# Mutating a nanobody against a Reyranella sigma factor

Target, a sigma factor from Reyranella (possibly one domain): MTISSIALPAAPTPALCRQWYERHDISAAVGLARRHRQLVVDIAASYAANGRPCSDLIAEGQVGLMRAICRFDPDGGFCFEVCAALHVHAAIFDRVRGRAG

Starting nanobody, numbered sequentially: EVQLVESGGGLVQPGGSLRLSCAASGVTSSILVMGWFRQAPGKGREFVATHISLGSFRRTNYADSVKGRFTISRDNAGNSVYLQMNSLRAEDTAVYYCLFIPELRDLDLEENSYWGQGTQVTVSS

All structures and binding changes here are computational predictions, not experimental observations.

## L32N, P102L and D106S

Is binding gained or reduced with L32N, P102L and D106S?

Prediction: Greatly reduced. Leu32 in CDR1 packs against target Leu86, while CDR3's Pro102 and Asp106 make no steady contact. The mutant has no reliable pose, perhaps through lost hydrophobic packing or a reshaped CDR3.

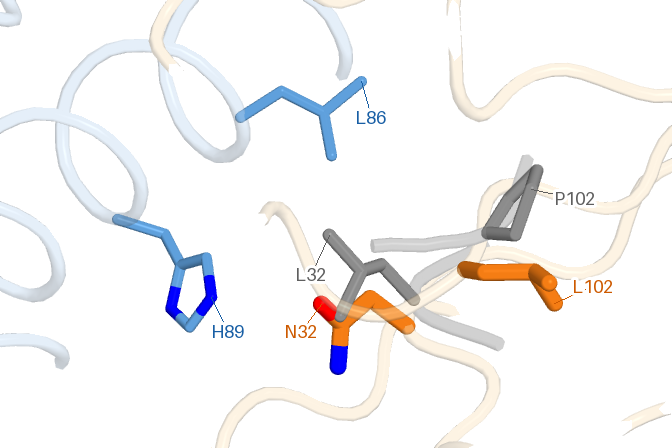
L32N and P102L near target Leu86 and His89, with old side chains gray, new ones orange and target residues blue. Throughout, dashed lines are the polar contacts of just the one model drawn; some don't hold up in repeat predictions, and the text doesn't count them.

## L99E

Does L99E compromise binding?

Prediction: Yes, it does. Leu99 in CDR3 rests on target Phe78, and with glutamate the binder cannot be confidently placed. A carboxylate probably suits that aromatic ring poorly.

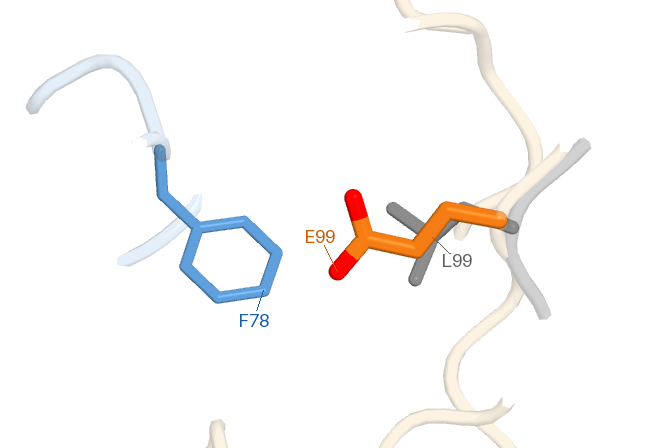
L99E beside target Phe78.

## V33T, G55D and S113R

Would V33T, G55D and S113R make the binder better?

Prediction: Probably not; it looks far worse. Val33 in CDR1 contacts target Val82 and Leu86, binder Gly55 has no steady partner, and Ser113 grazes target Phe78. No dependable pose emerges. Threonine's hydroxyl may be unwelcome on a nonpolar patch, though either new charge could also matter.

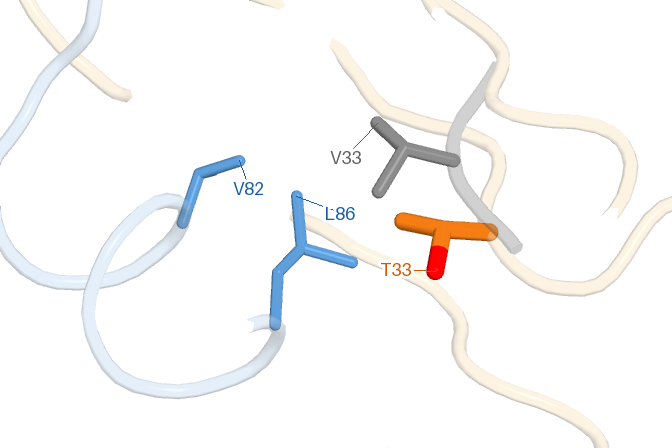
V33T beside target Val82 and Leu86.

## E103L

Could E103L weaken the interaction with the target?

Prediction: Yes, it likely weakens it sharply. Glu103 in CDR3 hydrogen-bonds to target His89. Leucine's side chain cannot, and the pose becomes uncertain, suggesting that this polar contact helps anchor the loop.

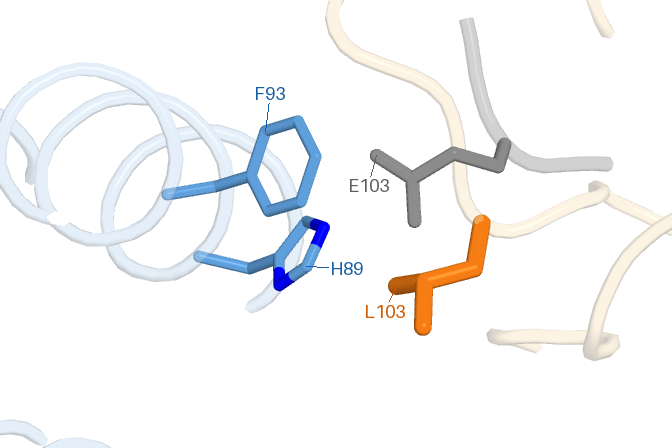
E103L near target His89 and Phe93.

## G55H, L104G and L109F

Is binding gained or reduced with G55H, L104G and L109F?

Prediction: Gained. Unlike glycine, His55 in CDR2 packs against target Ser46 and Tyr47 and hydrogen-bonds to the Ser46 backbone. In CDR3, Phe109 keeps target Leu86 and trades Cys83 for His87, while position 104 still lacks a steady contact. Either new ring could explain the gain by covering more surface. All three mutations carry forward into the best design so far.

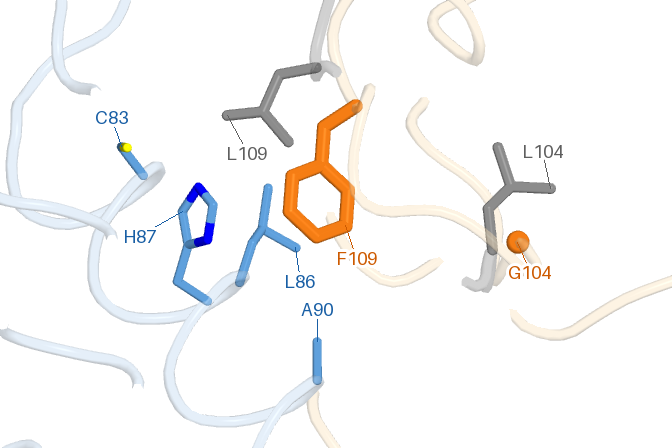
L109F and L104G with target Cys83, Leu86, His87 and Ala90.

## T50V, F57Q and S113T

Do T50V, F57Q and S113T compromise binding?

Prediction: Yes, severely. In CDR2, Thr50 contacts target Val82, and Phe57 covers target Leu39, Asp42 and Ile43; binder Ser113 is peripheral. The mutant finds no convincing pose, plausibly because polar glutamine cannot replace the ring's packing.

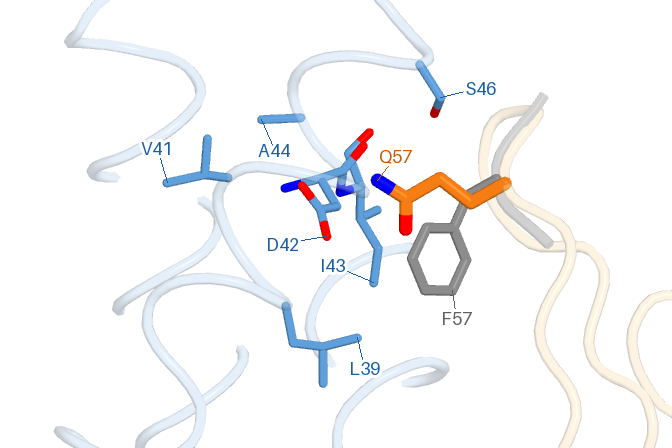
F57Q overlaid on the earlier pose, near target Leu39, Asp42 and Ile43.

## L99E with His55, Gly104 and Phe109

Would L99E make this version of the binder better?

Prediction: Probably not; it looks worse. Glu99 lies against target Phe78 as leucine does, so the penalty may come from shielding a charge from water.

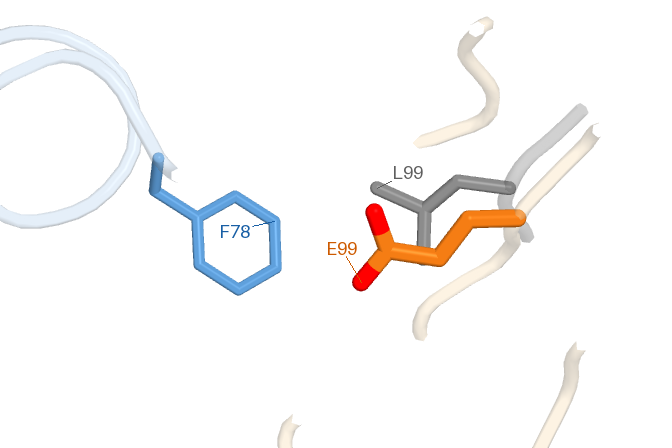
L99E with target Phe78.

## I52Y and L54S

Could I52Y and L54S weaken the interaction?

Prediction: Yes, likely by a lot. In CDR2, Tyr52 keeps target Ala85 but loses Val82. Ser54 exchanges packing against target Ile43, Ala85 and His89 for a hydrogen bond to His89, apparently a poor trade. Elsewhere, binder Arg59, Ile101 and Glu103 lose their Glu81 salt bridge, Phe78 packing and His89 hydrogen bond, respectively.

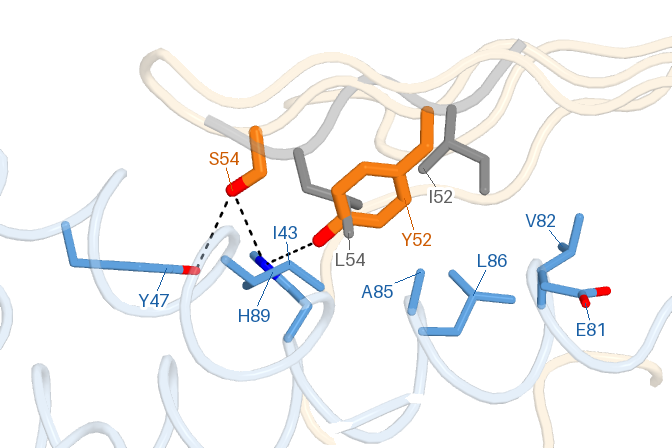
I52Y and L54S among target Ile43, Val82, Ala85 and His89.

## F57V and L107V

Is binding gained or reduced with F57V and L107V?

Prediction: Much reduced. Val57 no longer reaches target Leu39, and CDR3 position 107 moves from target Ala90 to His87. The pose shifts, and binder Val33, Leu54 and Ile101 all lose some packing. The shorter side chains may seat the binder less snugly.

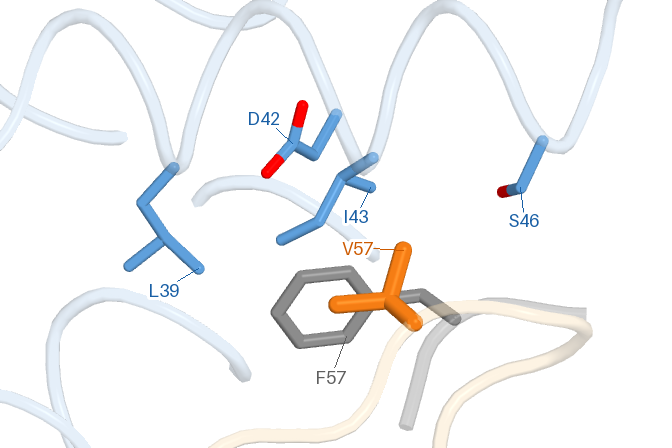
F57V beside target Leu39, Asp42 and Ile43.

## L54R, R59V and S113R

Do L54R, R59V and S113R compromise binding?

Prediction: Yes, badly. Valine cannot form the salt bridges linking CDR2's Arg59 to target Asp42 and Glu81, and the new arginines put charge at positions facing nonpolar target Ile43 and Phe78. Any of these could explain why no reliable pose remains.

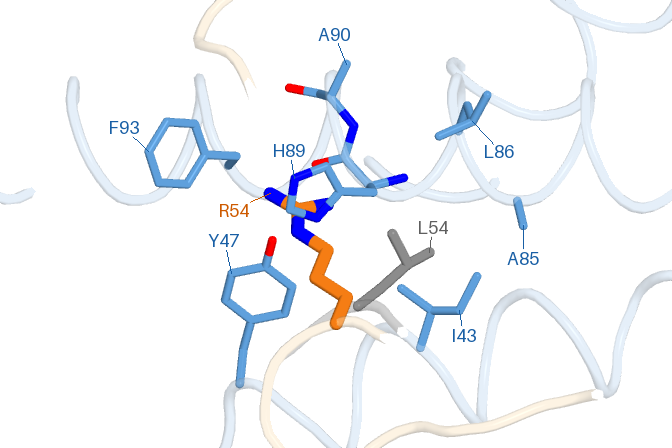
L54R overlaid on the earlier pose, near target Ile43, Ala85 and His89.

## L32I, E103R and R105P

Would L32I, E103R and R105P make the binder better?

Prediction: Probably not; it looks much worse. Ile32 retains target Leu86, but Arg103 only brushes target His89 and Phe93, without the hydrogen bond. Pro105 drops a faint contact with target Arg97, and binder Leu54 loses target Ile43. Given E103L, losing the glutamate is a likely contributor.

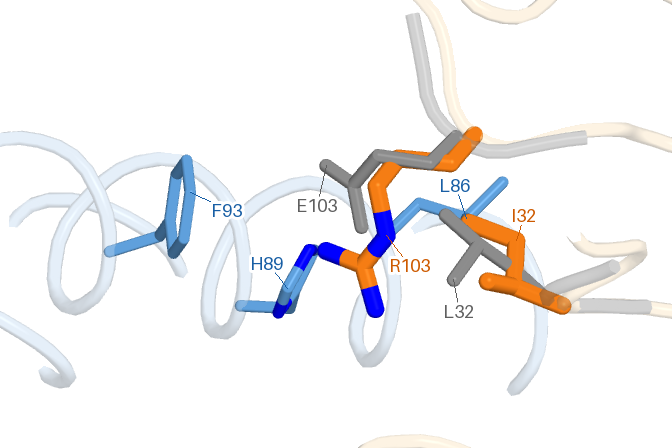
E103R and L32I with target Leu86, His89 and Phe93.

## F57G

Could F57G weaken the interaction?

Prediction: Yes, it likely weakens it greatly. Glycine leaves no side chain to cover target Leu39, Asp42 and Ile43, and the binder's placement becomes uncertain. This single mutation points to Phe57 as an anchor.

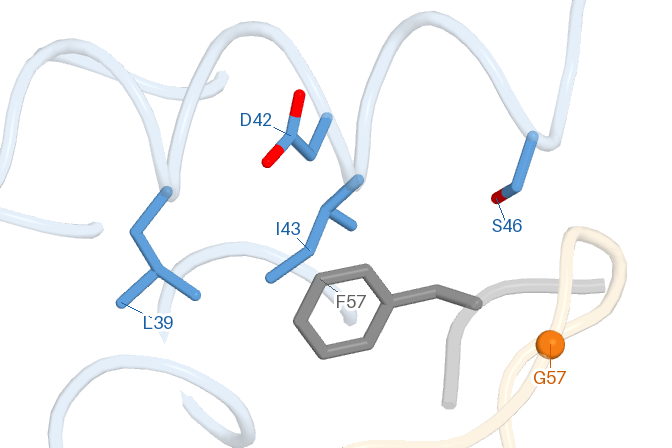
F57G overlaid on the earlier pose, near target Leu39, Asp42 and Ile43.

## L32W and L107S

Is binding gained or reduced with L32W and L107S?

Prediction: Reduced. Trp32 reaches target His89 as well as Leu86, Ser107 swaps packing against target Ala90 for a hydrogen bond to Arg71, and Phe109 gains target Phe78. Losses seem to outweigh these additions: binder Leu54 leaves target Ile43, Arg59 loses its Glu81 salt bridge, and Glu103 its His89 hydrogen bond.

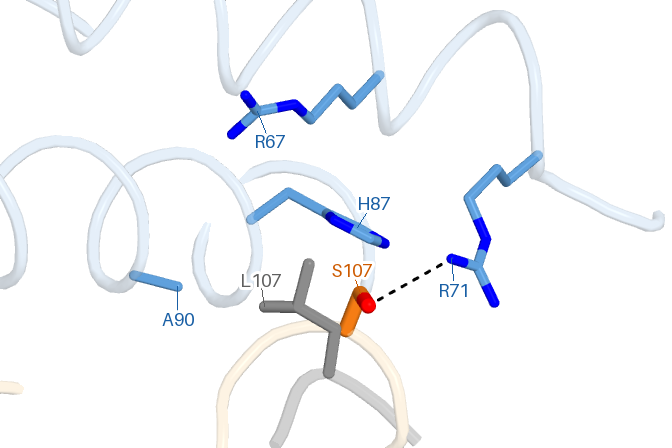
L107S among target Arg67, Arg71, His87 and Ala90.

## S113T

Does S113T compromise binding?

Prediction: No, binding is essentially intact. Serine and threonine both just graze target Phe78, so the extra methyl group probably matters little. Binder Leu107 picks up target Arg67 without clear benefit, and the mutation is not kept.

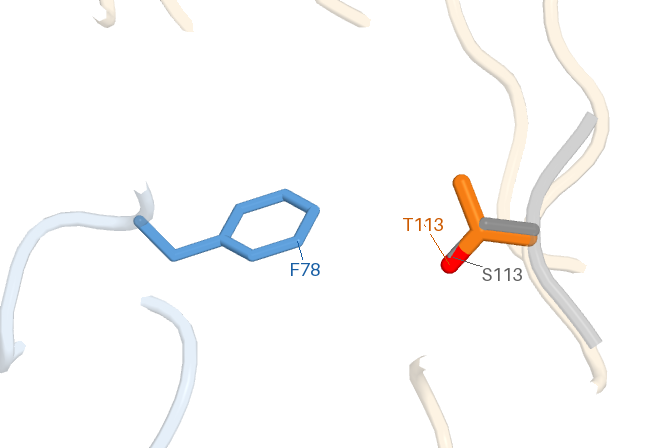
S113T beside target Phe78.

## L54F and S113T

Would L54F with S113T make the binder better?

Prediction: Probably, yes. Phe54 keeps target Ile43 and His89 but loses Ala85, while Thr113 has no steady contact. Binder Leu32 gains target His89, and Val33 loses target Val82. Since S113T alone is neutral, the larger hydrophobic side chain at 54 likely deserves the credit. Both mutations join the best design so far.

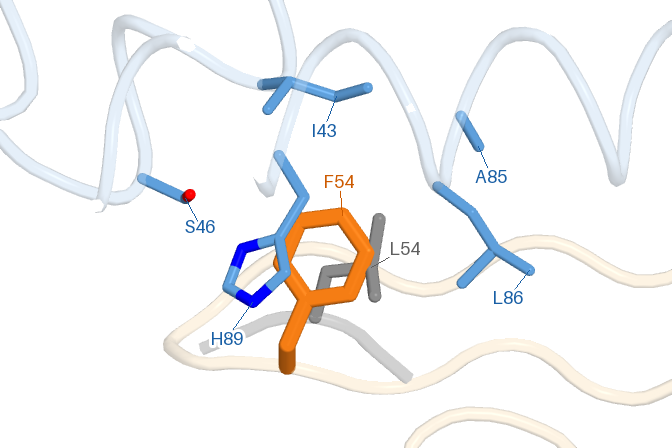
L54F among target Ile43, Ala85 and His89.

## L99V and L107I

Could L99V and L107I weaken the interaction?

Prediction: Unlikely; it should stay similar. Val99 still rests on target Phe78, which binder Thr50 now also reaches. Position 107 trades target Arg67 and Ala90 for Arg71 and His87. Staying hydrophobic may make these mutations tolerable, but neither is kept.

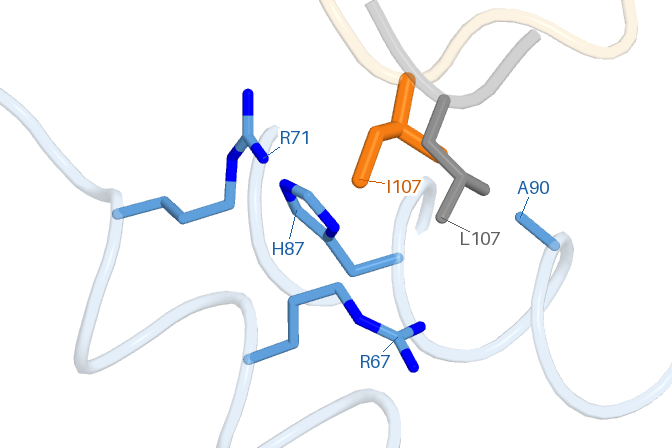
L107I among target Arg67, Arg71, His87 and Ala90.

## R105K

Is binding gained or reduced with R105K?

Prediction: Neither; it's about unchanged. Arg105 in CDR3 sits near the like charges of target Arg97 and Arg99. Lysine, also positive, makes no steady contact, so the swap probably relieves little repulsion. Arginine stays.

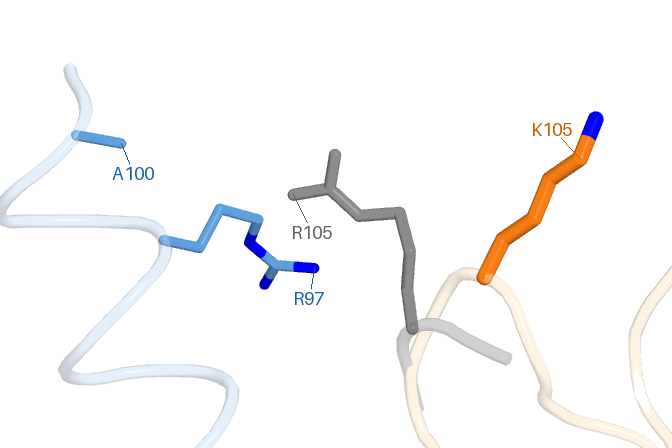
R105K near target Arg97 and Ala100.

## L32F and F54G

Do L32F and F54G compromise binding?

Prediction: Yes, heavily. Leu32 contacts target Leu86 and His89, and Phe54 covers target Ile43 and His89. The mutant lacks a trustworthy pose; glycine probably leaves a gap, although Phe32 might also crowd its neighbours.

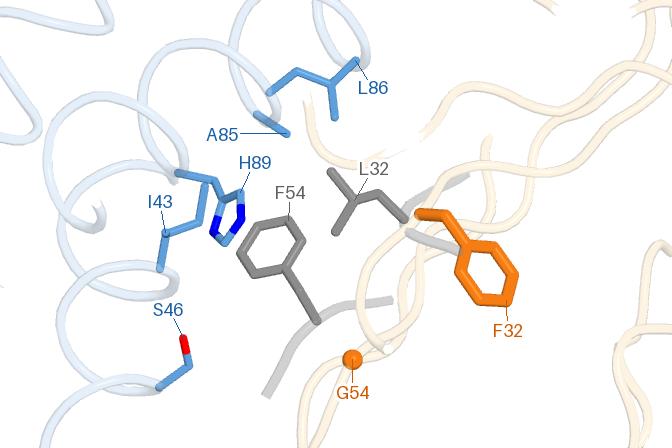
F54G and L32F overlaid on the earlier pose, near target Ile43, Leu86 and His89.

## F54I

Would F54I make the binder better?

Prediction: Probably, yes. Ile54 holds target Ile43 and His89, recovers Ala85 and makes a backbone hydrogen bond to Ser46. A compact, branched side chain seems to fit here better than a flat ring. The mutation is kept.

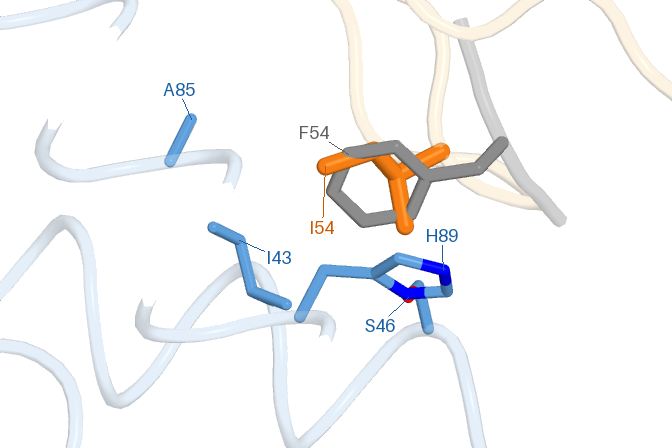
F54I among target Ile43, Ser46, Ala85 and His89.

## What this target wants

The best design overall carries L54I, G55H, L104G, L109F and S113T, and is predicted to bind far better than the starting nanobody.

Final sequence: EVQLVESGGGLVQPGGSLRLSCAASGVTSSILVMGWFRQAPGKGREFVATHISIHSFRRTNYADSVKGRFTISRDNAGNSVYLQMNSLRAEDTAVYYCLFIPEGRDLDFEENTYWGQGTQVTVSS

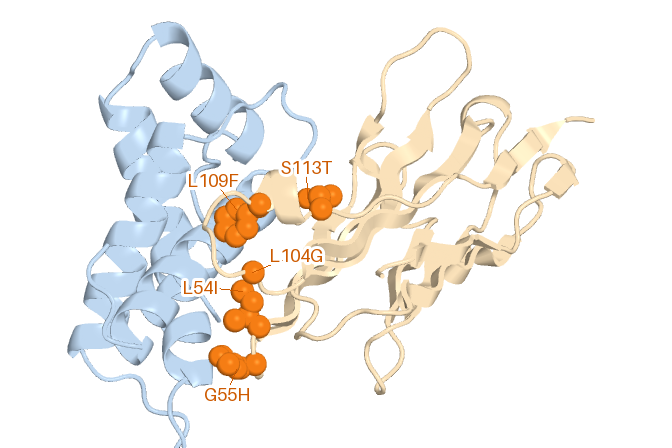
The final complex, with the target pale blue, the binder pale orange and mutated side chains as orange spheres.

The predictions favor hydrophobic cover of the target's helices by CDR2: phenylalanine at 57 over target Leu39, Asp42 and Ile43, and isoleucine at 54, ahead of phenylalanine and leucine, against target Ile43, Ala85 and His89. Binder Leu32, Val33 and Ile52 extend this packing across target Val82, Ala85 and Leu86, while leucine or valine at 99 suits target Phe78. Binder His55 and Phe109 are favored as a set with Gly104, their separate contributions unknown.

The favored polar contacts are Glu103's hydrogen bond to target His89 and, less cleanly tested, Arg59's salt bridges to target Asp42 and Glu81. Positions 105 and 113 tolerate conservative swaps. The predictions argue against shrinking Phe57, replacing Glu103 with leucine or arginine, putting glutamate at 99 and, judging from combined mutations, placing a tiny, polar or charged residue at 54.